The target is a minor tail protein, or possibly one domain of it. Its binding site is made of strands and neighbouring loops, with both polar and hydrophobic side chains.

Target sequence: MPFTNASREAGALAIAALGNFISLHTGDPGTTGANEATGGAPAYARKQTTWAGGAADGSVPGSQVTFDVPAGTYTHMGIWSAATGGTFLGGFALSSSTGALPGQQNVSLTPAIAIN

The binder is a nanobody, starting from this sequence: EVQLLESGGGEVQPGGSLRLSCAASGFTFSGYSMSWYRQAPGKQREWVSTISNSGGTNYAESVKGRFTISRDNAKNTLYLQMSSLRAEDTAVYYCATREITLSVFGPVKVYDYWGQGTLVTVKP

Computed backbone of the complex, before any changes:
């Protein structure tokens, strides 16, 4: 890894400054934010996290957010500049998926940004 | 300790009504989605209905229009109002909740909690 932990942390913090709206995705969001959750009653919405500075370890954790999502399998998170629309800033695979959710339910997520 | 305790089951005639209750304790009830499932003899457990922490509802197609899920967060109680009951609704009905905490780097934490069930019998 060519960058130091301090450098990777600085990069993660710079991205964190661009947006703090977290999304859930049913597949790889790519570079455009594809496969974002939709629908449901109540309707799916992005959730705002608070990014925390911490140890200079190349990652920036966010406060836990709780989504209310319809049936489906959620595999990735995304980061956006706005609650709706906005700029897609990046995505990360979750450590494992939700599995198939049979109906509308809450799902919590502890988001993070990491520069590797 | 999470505890879910169903009540209100019994025998009814076709076309009748019952109201099931689920008393919840050991967690912050108002923060969780709650579900009803049912299991007929010799069959797999099937999802019936879910109500989110914000009150949004969803139903299996087989019960839509006949069953109404509701909750009373002040009483930590989940309800299922069943009407126009049919013989195929005969089952043990379970209250359930699932806690899922996703992560990018750490393990996903999934906990399933079930009540003991309450029997509903719709006479043929």
């Amino acid at each position: 890894m060519p960058f130091t932990n301090a450098s990777r942390e600085a990069g993660a913090l710079a991205i964190a400054a661009l947006g703090n709206f977290i999304s859930l995705h049913t597949g790889d969001p790519g570079t455009t934010g594809a496969n974002e959750a939709t629908g449901g009653a109540p309707a799916y919405a992005r959730k705002q996290t608070t990014w925390a500075g911490g140890a200079a370890d190349g990652s920036v954790p966010g406060s836990q957010v709780t989504f209310d999502v319809p049936a489906g399998t959620y595999t990735h998170m995304g980061i956006w500049s706005a609650a709706t629309g906005g700029t897609f800033l990046g995505g990360f695979a979750l450590s494992s998926s939700t599995g198939a959710l049979p109906g509308q339910q809450n799902v919590s997520l502890t988001p993070a940004i990491a520069i590797n | 300790e999470v505890q879910l305790l169903e009540s209100g089951g019994g025998e009814v005639q076709p076309g009748g009504s019952l109201r099931l209750s689920c008393a919840a304790s050991g967690f912050t009830f108002s923060g969780y989605s709650m579900s009803w499932y049912r299991q007929a003899p010799g069959k797999q457990r099937e999802w019936v209905s879910t109500i989110s922490n914000s009150g949004g509802t969803n139903y299996a197609e087989s019960v839509k229009g006949r069953f109404t899920i509701s909750r009373d967060n002040a009483k930590n109680t989940l309800y299922l109002q069943m009407s126009s009951l049919r013989a195929e609704d005969t089952a043990v009905y379970y209250c359930a909740t699932r806690e899922i905490t996703l992560s990018v780097f750490g393990p996903v934490k999934v906990y399933d909690y079930w009540g003991q069930g309450t029997l509903v019998t719709v006479k043929p």

All structures and binding outcomes here are computed by a model, not measured. Numbering runs sequentially along each chain rather than by an antibody scheme, and residues belong to the binder unless marked as the target's. Each mutant is made from, and compared with, the template, meaning the best design so far.

What does Ser103Pro do in CDR3?

Prediction: The mutant ranks worse. Ser103 hydrogen-bonds through its backbone to target Ser95, and with proline the binder cannot be placed reliably. Proline lacks an amide hydrogen and restricts the backbone, which probably disrupts that pairing.

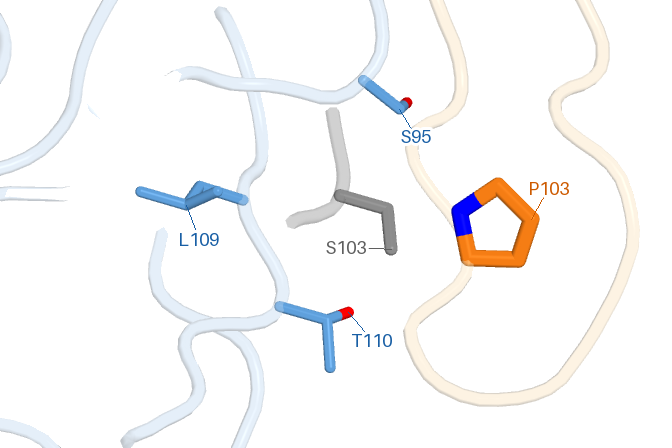
Ser103Pro is laid onto the template's pose near target Ser95 and Thr110, with the old side chain gray, the new one orange and target residues blue. Only one of the repeated predictions is pictured each time, with dashes for its possible hydrogen bonds; the text goes by what most predictions agree on, which may be fewer bonds.

How do Asn53Asp and Thr57Leu fare in CDR2?

Prediction: Binding is expected to stay about the same, and the template is kept. Asn53 packs against and hydrogen-bonds to target Asn106, whereas aspartate loses those contacts and sits near the like charge of target Asp68. Either residue at 57 only grazes target Ala41. The contacts do not explain why this is tolerated.

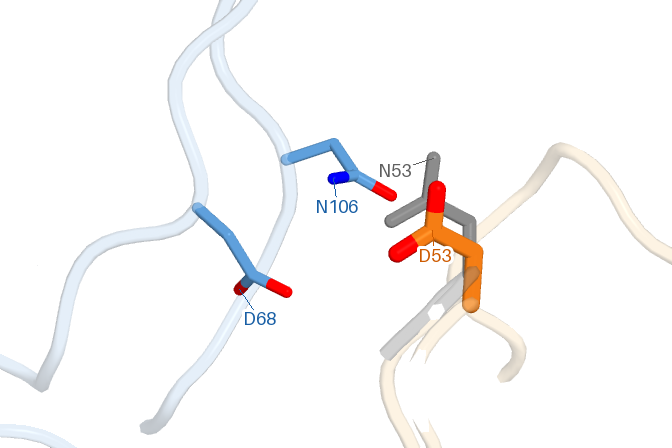
Asn53Asp is shown beside target Asp68 and Asn106.

What follows from Asn58Ser, also in CDR2?

Prediction: Predicted binding is far stronger, and this mutant becomes the template. Asn58 hardly reaches target Gly103 and Gln104, while serine rests against the glycine and hydrogen-bonds to the glutamine's backbone. The shorter side chain seems to fit closely against this target loop, where glycine leaves the main chain accessible.

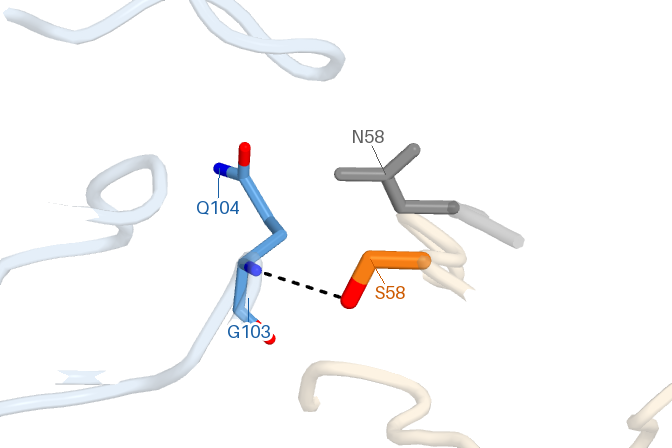
Asn58Ser appears with target Gly103 and Gln104.

What happens with Ser33His in CDR1 and Ser54Phe in CDR2?

Prediction: The pair is expected to hurt greatly. In the template, Ser33 packs against target Gln105 and hydrogen-bonds to target Asn106, while Ser54 touches target Pro42. The mutant has no dependable bound arrangement. Rings may crowd these close contacts, though neither change is tested alone.

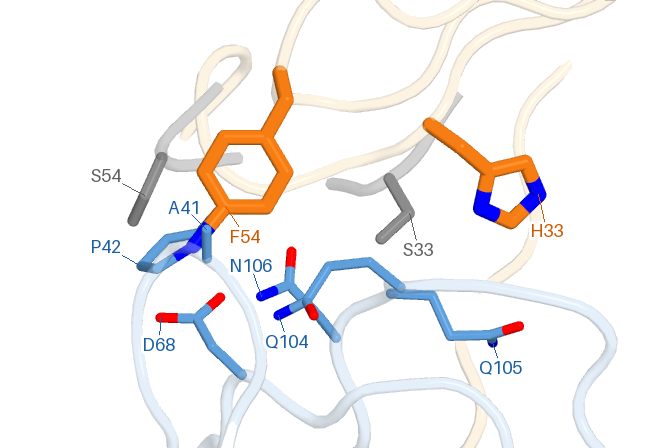
Ser33His and Ser54Phe are drawn with target Pro42, Asp68, Gln105 and Asn106.

How does Asn53Tyr compare with the template?

Prediction: It ranks far worse. Tyrosine lies against target Thr66 and Asn106 but gives up asparagine's hydrogen bonds to the latter. Ile100 gains packing with target Gln105, while Ser33 loses its own and Ser58 no longer rests on target Gly103. The large ring appears to unsettle its neighbours.

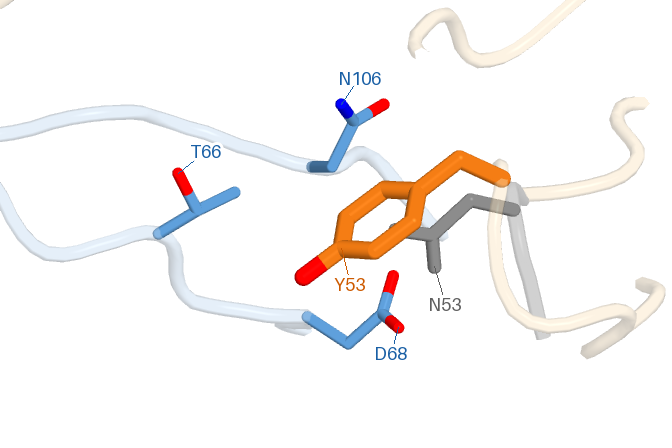
Asn53Tyr is shown near target Thr66, Asp68 and Asn106.

What comes of combining Ser33Gly, Gly56Ser and Val104Ile?

Prediction: Predicted affinity is much lower, and the binder's position becomes uncertain. Glycine removes the Ser33 hydroxyl beside target Asn106. Serine adds bulk where Gly56 skims target Ala41, Pro42 and Gln104, and isoleucine enlarges a valine nestled against target Met77, Phe92 and Ala112. Any of these could be responsible.

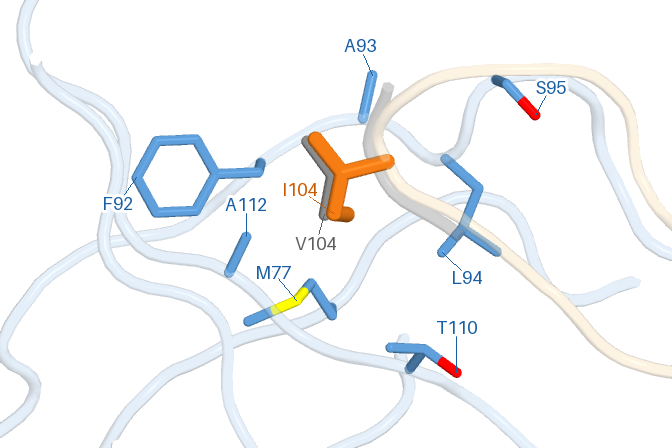
Val104Ile is drawn among target Met77, Phe92 and Ala112.

What about Ser58Tyr together with Gly106Ser?

Prediction: These changes are predicted to diminish binding sharply. The template has Ser58 against target Gly103 and Gln104, and the Gly106 backbone hydrogen-bonded to target Ser95. No reliable complex emerges for the mutant. Tyrosine may be too large, or CDR3 may need glycine's flexibility.

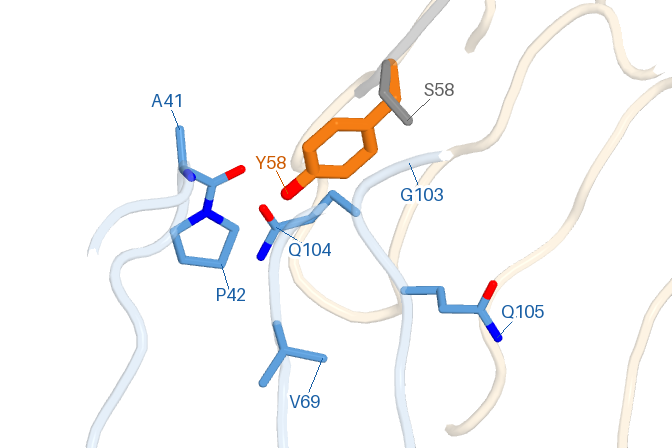
Ser58Tyr is overlaid on the template's pose near target Gly103, Gln104 and Gln105.

Where does a mutant with Asn53Gln and Val104Arg stand?

Prediction: Its predicted binding is weaker. Gln53 still touches target Asn106 and bonds to it through the backbone, but the side-chain hydrogen bond is gone, as is the bond from the Ser33 backbone to that residue. Arg104 keeps contact with target Phe92 and forms hydrogen bonds to the main chain of target Ser95 and Ala112, yet loses valine's packing with target Met77 and Ala112. A long charged side chain probably suits this hydrophobic patch poorly, although the loss could stem from either change.

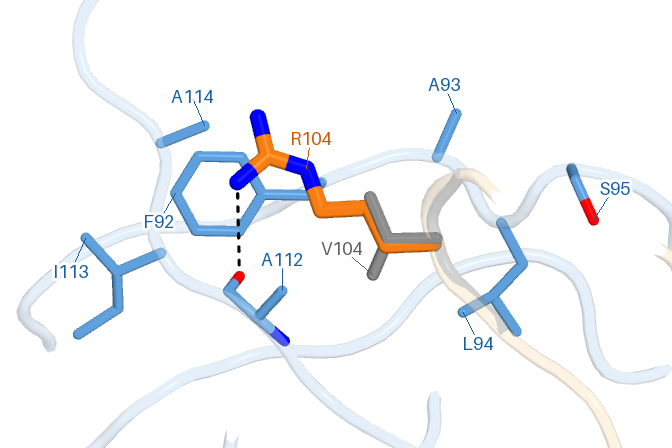
Val104Arg is shown with target Phe92, Ser95 and Ala112.

And Ser58Tyr on its own?

Prediction: This mutant ranks far worse and has no trustworthy placement. Tyrosine is therefore enough to do the damage, and the effect of Gly106Ser remains unknown. Serine outranks both asparagine and tyrosine here, suggesting that only a short side chain fits well against the backbone of target Gln104.

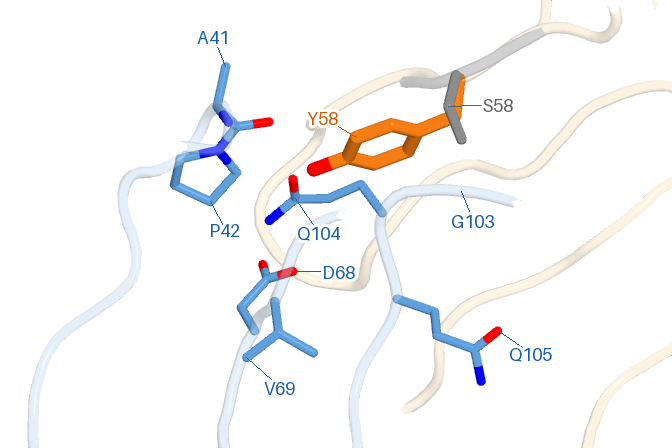
Ser58Tyr is superimposed on the template's pose beside target Gly103, Gln104 and Gln105.

What is the effect of Gly56Asn with Ser103Trp?

Prediction: A large drop in affinity is expected. Gly56 lies at the edge of target Ala41, Pro42 and Gln104, and Ser103 pairs its backbone with target Ser95. Both positions grow, and the resulting complex is too uncertain for new contacts to be read. Crowding at either site is a plausible cause.

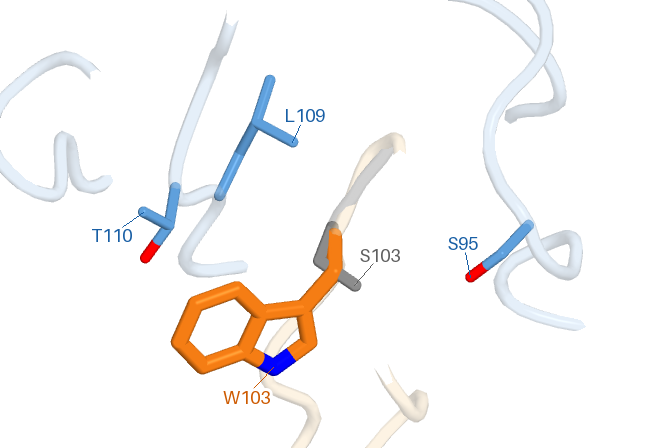
Ser103Trp appears near target Ser95, Leu109 and Thr110.

How does Ser52Asp fare in CDR2?

Prediction: It is expected to hurt a great deal. Ser52 hydrogen-bonds to target Asp68, and with aspartate the binder finds no convincing position. The change replaces a hydrogen-bond donor with a negative charge facing another carboxylate, so repulsion is the likely reason.

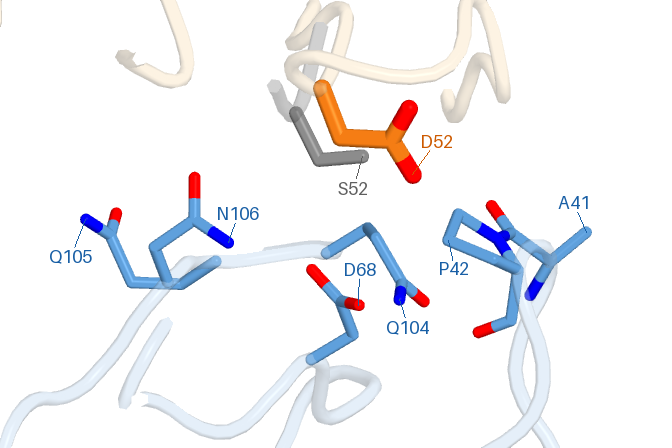
Ser52Asp is drawn with target Asp68, Gln104 and Gln105.

What do Ser103Phe, Val108Ser and Val110Ile do in CDR3?

Prediction: Together they are predicted to boost binding, and all three enter the template. Phe103 preserves the backbone bonds to target Ser95 and adds packing against target Thr110. Ser108 trades valine's contact with target Ser96 for hydrogen bonds to target Ser95 and Ser96, a natural match for a hydroxyl. Ile110 reaches target Thr98, where valine has no lasting contact. Nearby, Ile100 picks up target Gln105 and Val104 picks up target Pro111. Each change may contribute, but none is tested separately.

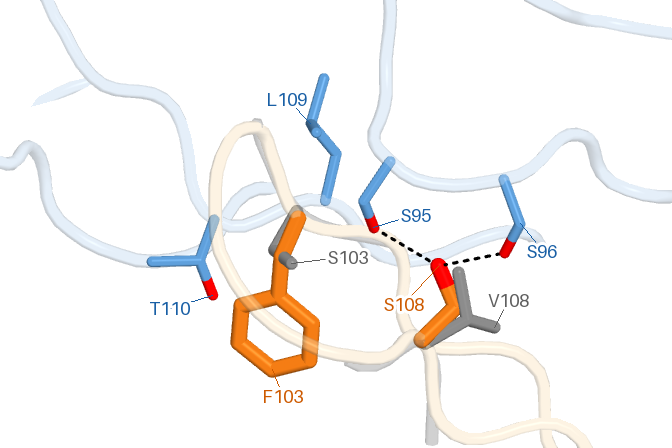
Ser103Phe and Val108Ser are shown with target Ser95, Ser96 and Thr110.

How do Thr50Gln in CDR2 and Val104Met in CDR3 compare with the template?

Prediction: Predicted binding is far weaker. Thr50 only brushes target Gln104 and Gln105, whereas glutamine hydrogen-bonds to the latter. Methionine meets the same target residues as valine, namely Met77, Phe92, Pro111 and Ala112, while Ile110 loses target Thr98. These contacts do not account for so large a drop, though the longer side chains may strain the fit.

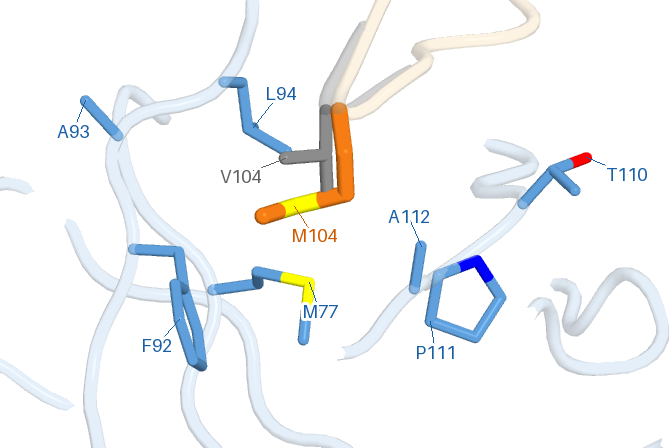
Val104Met sits among target Met77, Phe92, Pro111 and Ala112.

What results from Ser52Thr with Asn53Ser?

Prediction: The mutant ranks better and takes over as the template. Threonine keeps the hydrogen bond to target Asp68 and also packs against target Asp68, Gln104 and Gln105. Ser53 retains the hydrogen bonds to target Asn106 without asparagine's packing. Ser58 gains packing with target Gln104, and Val104 loses target Pro111. An added methyl group next to a smaller neighbour may let CDR2 settle more snugly while its polar contacts stay intact.

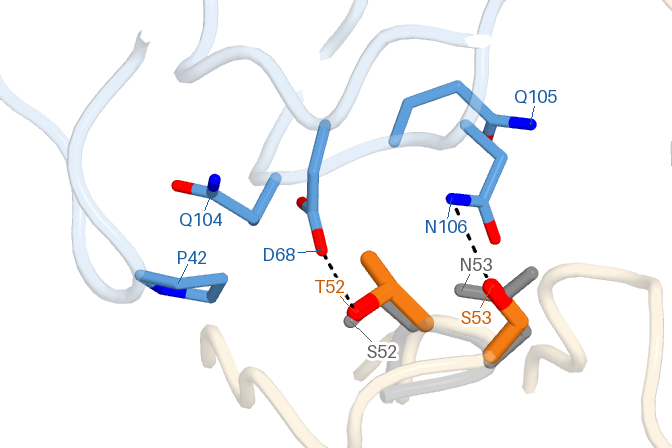
Ser52Thr and Asn53Ser appear beside target Asp68, Gln104, Gln105 and Asn106.

What happens when Thr52Gly, Ser54Gly and Phe103Ser are combined?

Prediction: Computed affinity is much lower. Thr52 and Ser54 both hydrogen-bond to target Asp68 in the template, while the glycines merely graze target Gln104 and Pro42, respectively. Ser103 keeps the backbone pairing with target Ser95 but loses target Thr110. Ser33 shifts, giving up a hydrogen bond to target Asn106 for contacts with target Gln104 and Gln105, and both Trp47 and Ser58 come away from target Gly103. The lost hydroxyls, reduced packing and a looser CDR2 could all play a part.

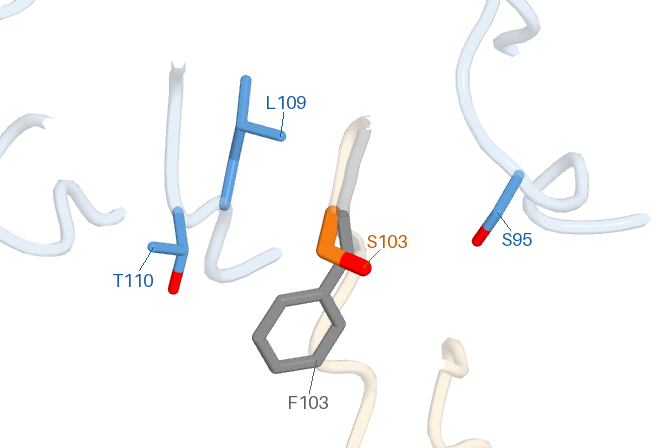
Phe103Ser is drawn near target Ser95, Leu109 and Thr110.

What about Ser53Asn with Tyr111Lys?

Prediction: Predicted binding is essentially unchanged, so the template stays. Asparagine makes the same hydrogen bonds to target Asn106 as serine and adds packing there, while the Arg98 backbone loses its bond to target Gln105. Position 111 in CDR3 makes no consistent contact with either side chain. This suggests that serine and asparagine both suit position 53.

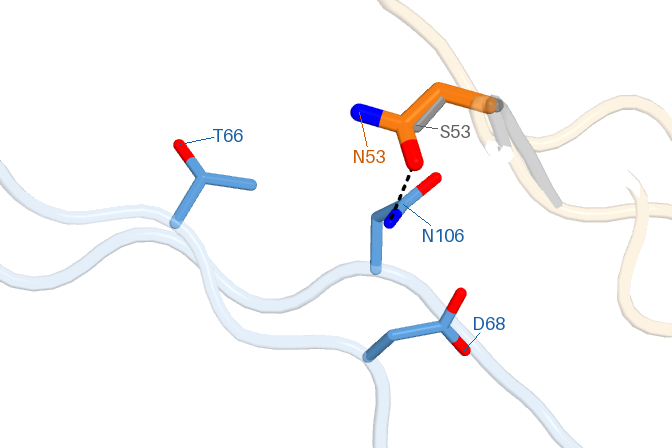
Ser53Asn is shown with target Thr66, Asp68 and Asn106.

The best design overall carries Ser52Thr, Asn53Ser, Asn58Ser, Ser103Phe, Val108Ser and Val110Ile. It ranks far better than the starting nanobody, and its interface is predicted with confidence.

Final sequence: EVQLLESGGGEVQPGGSLRLSCAASGFTFSGYSMSWYRQAPGKQREWVSTITSSGGTSYAESVKGRFTISRDNAKNTLYLQMSSLRAEDTAVYYCATREITLFVFGPSKIYDYWGQGTLVTVKP

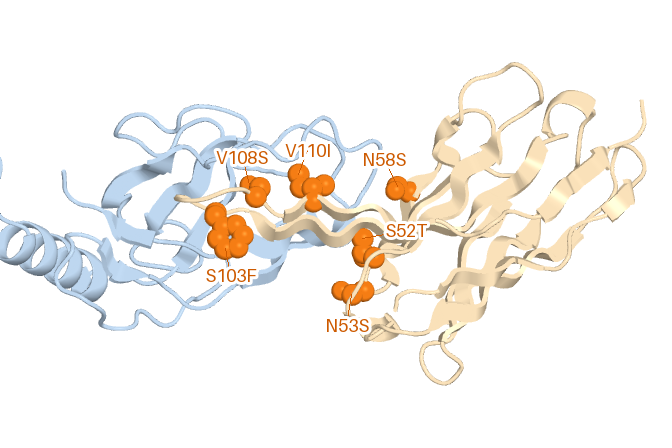
The whole final complex is shown with the target pale blue, the binder pale orange and the side chains that differ from the start as orange spheres.

What does this target want from a binder?

The predictions favor small polar side chains in CDR1 and CDR2. Thr52 and Ser54 offer hydroxyls to target Asp68, Ser33 and serine or asparagine at 53 hydrogen-bond to target Asn106, and Ser58 fits against target Gly103 and Gln104. Asn58Ser is the only gain traced to a single change. Beside these, framework Trp47 covers target Pro102 and Gly103.

In CDR3, they favor backbone pairing supported by hydrophobic packing. Ile100 and Leu102 bond along the target strand at Ser108 and Thr110, with both side chains on target Val107. Phe103 rests on target Thr110, Val104 fits the target's Met77, Phe92 and Ala112, and Phe105 covers target Ala112 and Ala114. The backbones of Phe103 and Gly106, along with the Ser108 side chain, hold target Ser95.

The predictions argue against aspartate at 52, tyrosine at 53 or 58, and proline at 103, each of which ranks worse on its own. They also disfavor every mutant that replaces Ser33, Ser54, Gly56 or Val104, though those changes always come with others, so keeping these four residues is the cautious choice.